# Fitting a nanobody to ribosomal protein bS6

A protein surface that mixes greasy and charged groups poses a chemical problem: a binder must cover the hydrocarbon without leaving charges buried and unpaired. The site studied here, on the alphaproteobacterial small ribosomal subunit protein bS6, was such a surface, built largely from strands and loops. All structures were computer models, and effects on binding were predicted by scoring their interfaces, without any measurement.

Target sequence: MALYEHLLIARQDISAQAVDALATHLKTIVEGEGGKVEKQEYWGLRGLAYRIKKNRKGHYVLLNINAPAKAVIELERQLKINEDVLRFLTVKVEAFEVSSNKARRDDRADKPEAENTEELV

Starting nanobody: QVQLVESGGGLVQAGDSLRLSCAASGRTSGLLVLGWFRQAPGKERERVASIHTLWDATDYADSVKGRFTISRDNAKRTLYLQMNTLKPEDTAVYYCAARGMYFRDYWGQGTQVTVSS

Backbone model:
């Protein structure tokens, strides 16, 4: 059993319901391998640094996972073949980071194409 | 929780090359964007080059395309900027920067690059 922070980026043209269904599917995979999703956060539809597979934005979802490594292996295998998934990142951690003020740092998901903040692009 | 330290700056002549390094420490495995910025006296900070780690894609400011190369060594947790054909206009403080998984930005203290003619 180990702790993982998992960031999922899904293509922009699926519905919020489809994003939620995708996250629920991943929770089922994790639970089927003896793990638990300790937290799920939807971080909204956010701009990408540049166009990825014709997408200018993506749905960002965070999962905090407590599971055996085999659960993450299977989860990533299924994500690699999922046509709605643009990218993902899984980081093994010693403890989950306390959720930060994501809305204050970057609210591109809530704004029509805010072009710049002083962000790293 | 991420610390960035630049090195490699200095005084050089126009046309020279210089390589900047940025050592990263702390919780570095979740960084989404790595980049170099610069600020000349009296000017706003500008992006020089960046790597988007999930796509392994690089981007450059127009003023440095073809002369500067950003790269990284994940094993050493180090970001590099190779600066070739330096011009006096490249004189600035150069900053290493990173954006973490929670969209938090981290900045180094900067290293001075001075290009004399």
């Amino acid at each position: 059993m180990a702790l993982y922070e998992h960031l999922l980026i899904a293509r922009q043209d699926i519905s919020a319901q489809a994003v939620d269904a995708l996250a629920t599917h991943l929770k089922t995979i994790v639970e089927g391998e003896g793990g638990k999703v300790e937290k799920q956060e939807y971080w909204g539809l956010r701009g990408l640094a540049y166009r990825i597979k014709k997408n200018r934005k993506g749905h960002y979802v965070l999962l905090n996972i407590n599971a055996p490594a085999k659960a993450v292996i299977e989860l990533e295998r299924q994500l690699k073949i999922n046509e709605d998934v643009l990218r993902f990142l899984t980081v093994k951690v010693e403890a989950f980071e306390v959720s930060s003020n994501k809305a204050r740092r970057d609210d591109r998901a809530d704004k029509p194409e805010a072009e710049n903040t002083e962000e790293l692009v | 929780q991420v610390q960035l330290v630049e090195s490699g700056g200095g005084l050089v002549q126009a046309g020279d090359s210089l390589r900047l390094s940025c050592a990263a420490s702390g919780r570095t495995s979740g960084l989404l964007v790595l980049g170099w910025f610069r600020q000349a006296p009296g000017k706003e900070r500008e992006r020089v080059a960046s790597i988007h780690t999930l796509w392994d894609a690089t981007d450059y400011a127009d003023s440095v395309k073809g002369r500067f190369t950003i790269s990284r060594d994940n094993a050493k947790r180090t970001l590099y900027l190779q600066m070739n054909t330096l011009k006096p206009e490249d004189t600035a403080v150069y900053y290493c920067a990173a954006r973490g998984m929670y969209f938090r930005d981290y900045w180094g203290q900067g290293t001075q690059v001075t290009v004399s003619s």

Residues are numbered sequentially along each chain, without an antibody numbering scheme. Every edit was made in the binder, and each mutant was compared with the parent sequence, meaning the best design up to that point.

## 1. R99Q

R99Q, in CDR3, was predicted to diminish binding greatly. Binder Arg99 had formed salt bridges with target Asp106 and Glu119 and lain against Leu120. Neutral glutamine cannot pair charges, which may explain why the mutant could not be placed reliably.

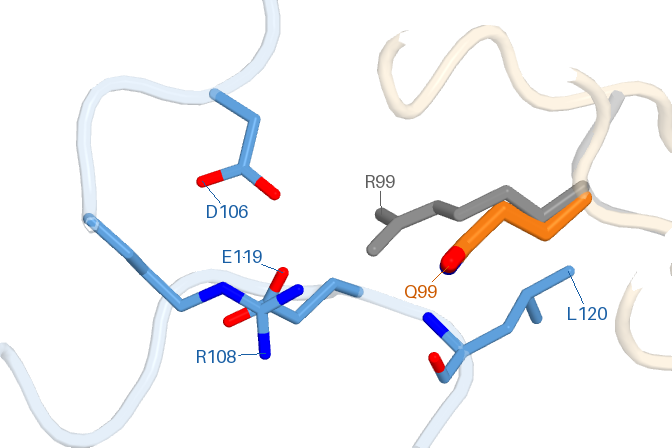
R99Q laid onto the earlier pose near target Asp106, Glu119 and Leu120, with the old side chain gray, the new one orange and the target blue. In every panel, a dashed line is a polar contact in that particular model; the text follows the consensus of the predictions, so the two can differ.

## 2. R104P

The calculation strongly disfavored R104P, also in CDR3. The binder's arginine had paired with target Glu97, and the mutant had no dependable pose. Proline both removes the charge and restricts the backbone, so either effect could have been responsible.

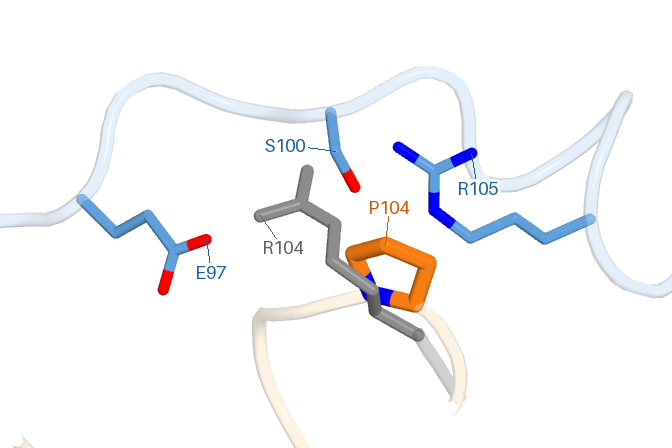
R104P laid onto the earlier pose, near target Glu97, Ser100 and Arg105.

## 3. F103L

F103L was superior by the score and entered the parent sequence. In CDR3, the phenylalanine had rested on target Arg46, Tyr60 and Asp106. Leucine kept the first two and reached Trp43, while neighboring binder Tyr102 gained a hydrogen bond to target Asn64. A smaller, branched side chain probably fitted better among these bulky groups.

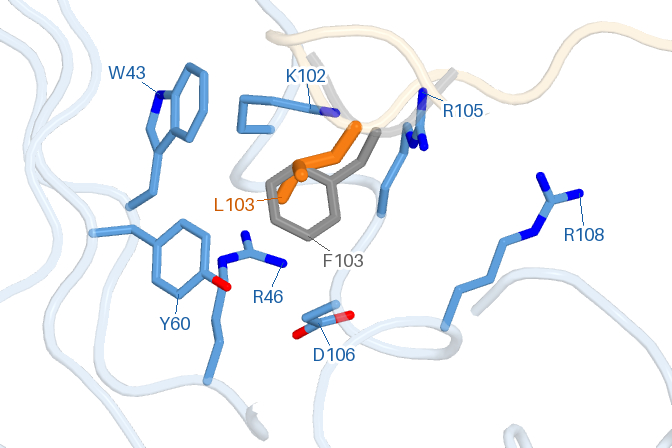
F103L with target Trp43, Arg46, Tyr60 and Asp106.

## 4. M101L

M101L left predicted binding about the same and was not retained. This CDR3 methionine had covered target Glu5, His6, Leu7, Leu89 and Val91. Leucine still met Glu5 and both leucines, apparently enough to serve this largely aliphatic patch.

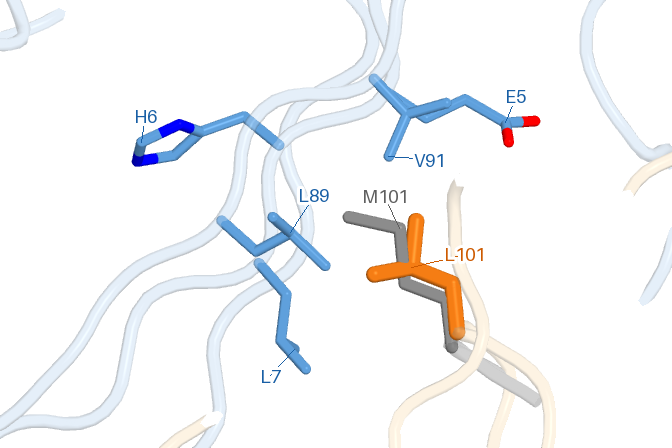
M101L with target Glu5, His6, Leu7, Leu89 and Val91.

## 5. R27V

The CDR1 mutant R27V was predicted to bind much more weakly. Binder Arg27 had bridged to target Glu5 and Glu97 and hydrogen-bonded to the Ala95 backbone. Short, nonpolar valine made no lasting contact, suggesting that this pose relied on arginine's reach and charge.

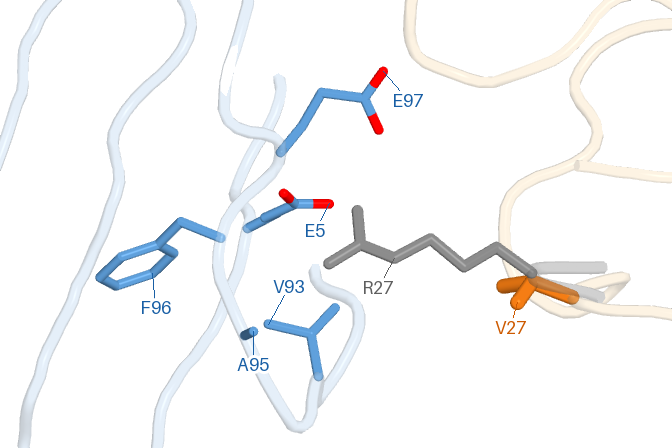
R27V with target Glu5, Ala95 and Glu97.

## 6. H52Y, A57S and M101L

Combining H52Y and A57S in CDR2 with M101L made little difference to the score, and the parent sequence stood. Binder Tyr52 touched target Ala49 but, unlike the histidine, missed Tyr50. Binder positions 57 and 58 also let go of Tyr50, while Leu101 held target Leu7 and Leu89. Binder Trp55 regained contact with target Arg87, perhaps offsetting the losses.

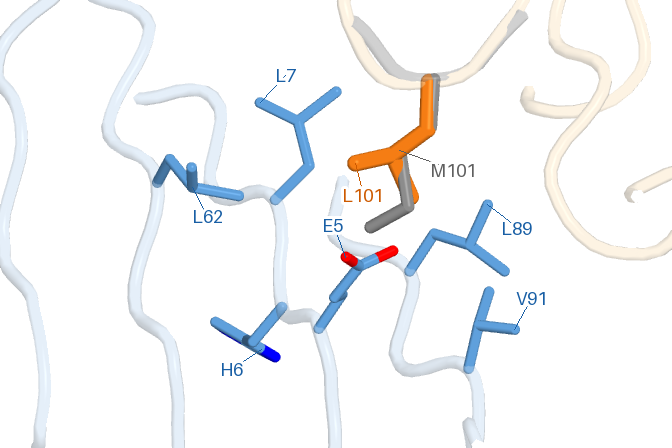
M101L within this triple mutant, with target Leu7, Leu89 and Val91.

## 7. S29N, H52Y and M101L

S29N, H52Y and M101L together were predicted to boost binding, and all three were carried forward. In CDR1, Asn29 settled against target Val91, which serine had only grazed. Binder Tyr52 covered both Ala49 and Tyr50 of the target, Leu101 held Leu7 and Leu89, and Trp55 again reached Arg87. Unlike the previous mutant, this one had Asn29 and kept Ala57, so no single edit could be credited.

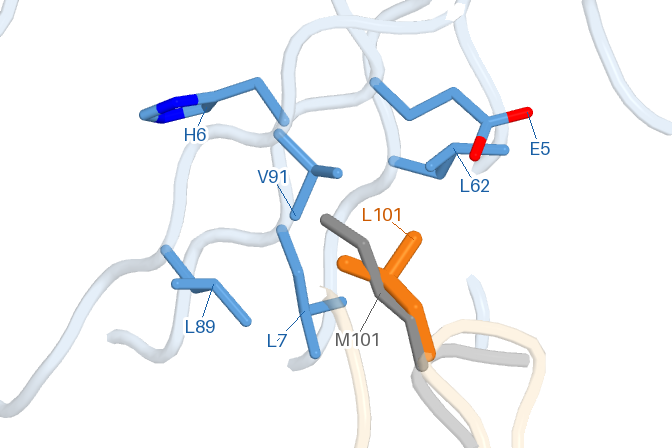
M101L, accompanying S29N and H52Y, with target Leu7, Leu62 and Leu89.

## 8. V33T, Y52H and Y102S

The mutant carrying V33T, Y52H and Y102S was far inferior by the score. Binder Tyr102 had hydrogen-bonded to target Glu5 and Asn64 while lying against Trp43 and Leu62. Serine lost these contacts but stayed beside Glu97 and Ser99. The pose shifted, with binder His52 leaving target Ala49 and Tyr50 for Val121, and Thr33 meeting Leu120. Losing either aromatic ring could have contributed.

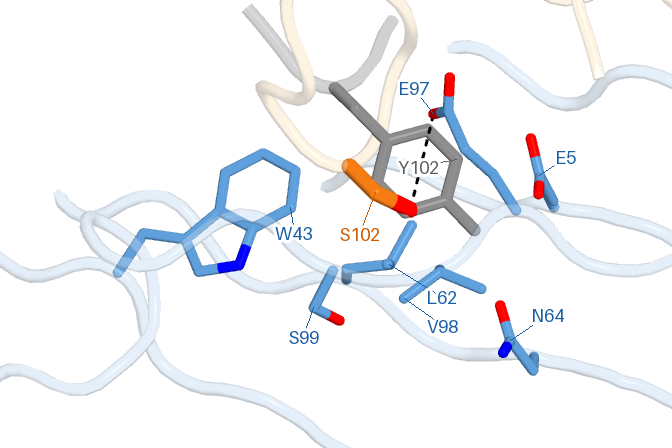
Y102S with target Glu5, Trp43, Leu62, Asn64 and Glu97.

## 9. R27N, R99K and Y102S

Predicted binding fell sharply with R27N, R99K and Y102S, and no trustworthy pose emerged. Binder Arg99 had been only marginally in contact by this stage, whereas Arg27 and Tyr102 had both engaged target Glu5 and Glu97. Removing both partners of that acidic pair was a plausible cause, though not an isolated one.

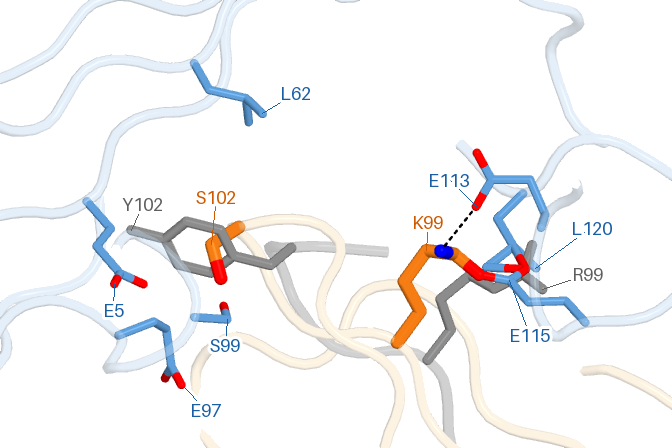
Y102S and R99K, with target Glu5, Leu62, Glu97 and Leu120.

## 10. N29Y, D59T and Y102K

N29Y, D59T and Y102K were heavily disfavored as a set, and the model could not settle on a pose. Binder Asn29 had touched target Val91, and Asp59 had merely brushed Tyr50. Lysine at 102 might seem suited to the nearby glutamates, but it lacks a ring to lay against target Trp43 and Leu62. Added bulk at 29 may also have mattered.

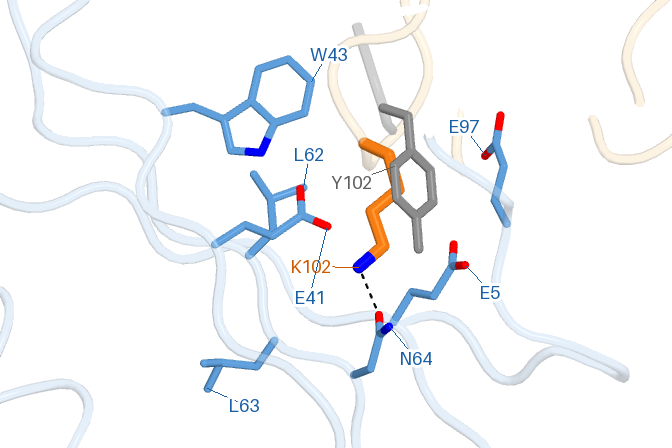
Y102K with target Glu5, Trp43, Leu62, Asn64 and Glu97.

## 11. A57D

A57D, in CDR2, was predicted to bind more tightly and became the parent sequence. The alanine had leaned on target Tyr50; aspartate instead formed a salt bridge with Arg87, the likely source of the gain. The binder also shifted, bringing its Leu32, Val33 and Ser50 onto target Leu89, Ala49 and Tyr50, respectively. Binder Arg27 gave up target Ala95 and Glu97, and Asn29 drew back from Val91.

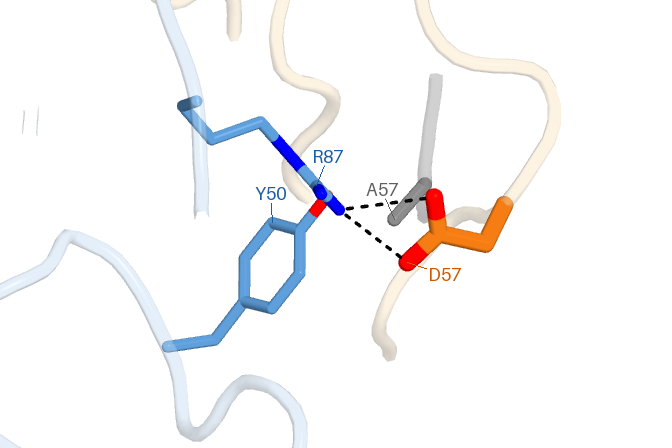
A57D with target Tyr50 and Arg87, the old binder laid onto the new pose.

## 12. L103Y

L103Y proved far inferior by the score. Tyrosine kept target Arg46 and Tyr60 and added a hydrogen bond to the Gly47 backbone, but lost Trp43. The pose moved, breaking a backbone hydrogen bond between binder Tyr52 and target Tyr50. As with phenylalanine, a ring seemed to fit here less well than leucine.

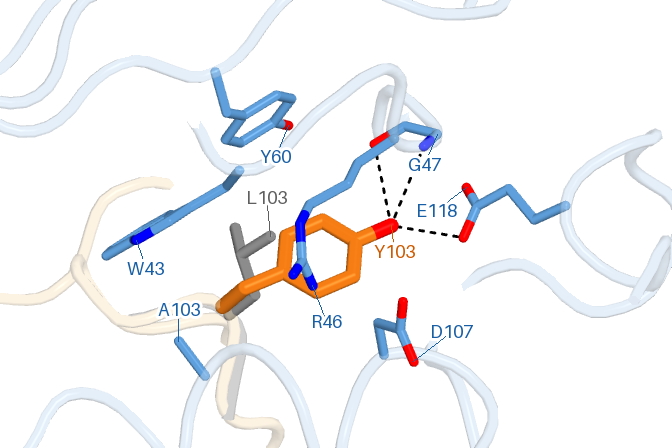
L103Y with target Trp43, Arg46, Gly47 and Tyr60.

## 13. N29W, G30F and W55K

Together, N29W, G30F and W55K were predicted to diminish binding severely. In a shifted pose, binder Trp29 only skimmed target Val91, though Phe30 reached Val91 and Val93. In CDR2, Trp55 had lain against target Arg87 and Phe88, whereas lysine put a positive charge beside that arginine. Repulsion was a reasonable suspect, but the bulky CDR1 edits could have shared the blame.

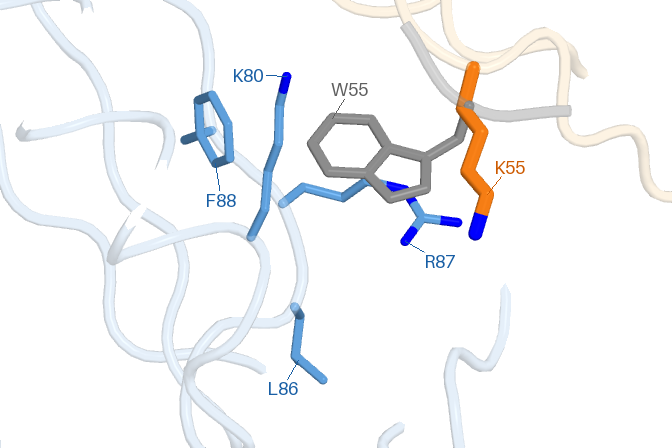
W55K with target Leu86, Arg87 and Phe88.

## 14. L101I

The calculation was essentially indifferent to L101I, so leucine stayed. Isoleucine kept target Glu5, Leu7 and Leu89, trading Val91 for His6. This patch appeared to accept medium-sized hydrophobic side chains of several shapes.

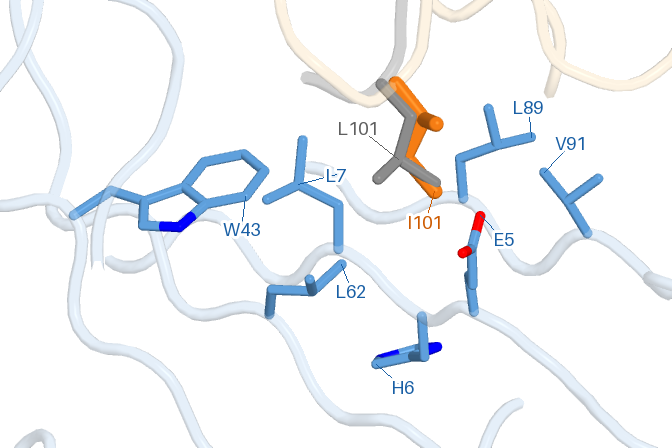
L101I with target Glu5, His6, Leu7, Leu89 and Val91.

## 15. R27N

R27N alone hardly altered predicted binding and was not adopted. Since the shift that came with A57D, binder Arg27 had only brushed target Val91 and Val93, and asparagine made no persistent contact. The contrast with R27V suggested that the arginine mattered while it had acidic partners, although the replacements also differed.

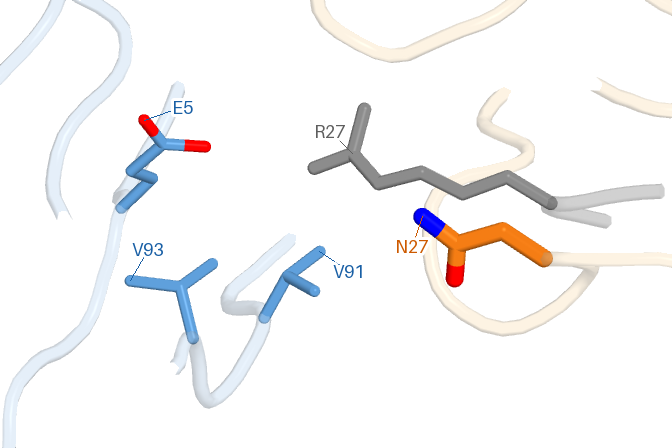
R27N with target Glu5, Val91 and Val93.

## 16. D57S, R99E and G100N

With D57S, R99E and G100N, the binder was predicted to bind far more weakly. Its Ser57 hydrogen-bonded to target Tyr50 in place of the salt bridge to Arg87. Positions 99 and 100, previously unengaged, now paired with target Arg105 and Glu97, respectively. The pose shifted, and binder Leu32, Val33 and Ser50 lost the contacts acquired with A57D. The new polar interactions apparently could not compensate.

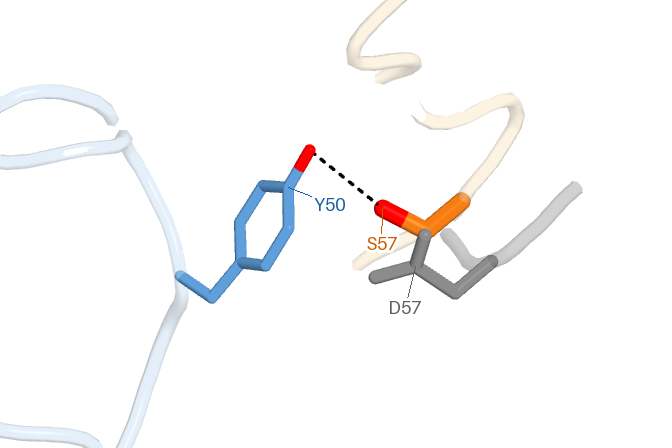
D57S with target Tyr50, the old binder laid onto the new pose.

## What this target wants from a binder

The best design was mutant 11, carrying S29N, H52Y, A57D, M101L and F103L. It was far superior to the starting nanobody by the score, and its interface was modelled with confidence.

Final sequence: QVQLVESGGGLVQAGDSLRLSCAASGRTNGLLVLGWFRQAPGKERERVASIYTLWDDTDYADSVKGRFTISRDNAKRTLYLQMNTLKPEDTAVYYCAARGLYLRDYWGQGTQVTVSS

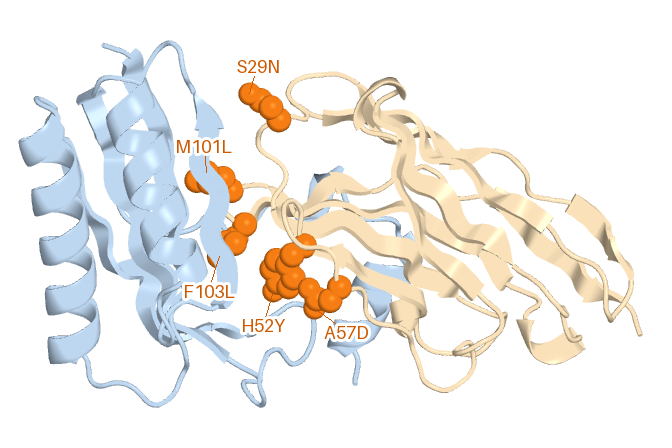
The whole final complex, with the target pale blue, the binder pale orange and side chains that differ from the start as orange spheres.

CDR3 and CDR2 carried most of the modelled interface. In CDR3, the predictions favored a medium hydrophobic side chain at 101 over target Leu7 and Leu89, and leucine at 103 against Trp43, Arg46 and Tyr60. Between them, Tyr102 offered a ring to target Trp43 and Leu62 and a hydrogen bond to Glu5. Every mutant lacking it scored far worse, although each carried other edits.

In CDR2, the predictions favored aspartate at 57, opposite target Arg87. The best design also placed Tyr52 against target Ala49 and Tyr50, and Leu54 and Trp55 against Phe88, though their separate contributions were not isolated.

The calculation argued against rings at 103, proline at 104 and, less certainly, a positive charge at 55. Replacing binder Arg27 or Arg99 was costly while each held salt bridges, but Arg27 became replaceable in the later pose, so the predicted value of a charge had to be judged from its current partners.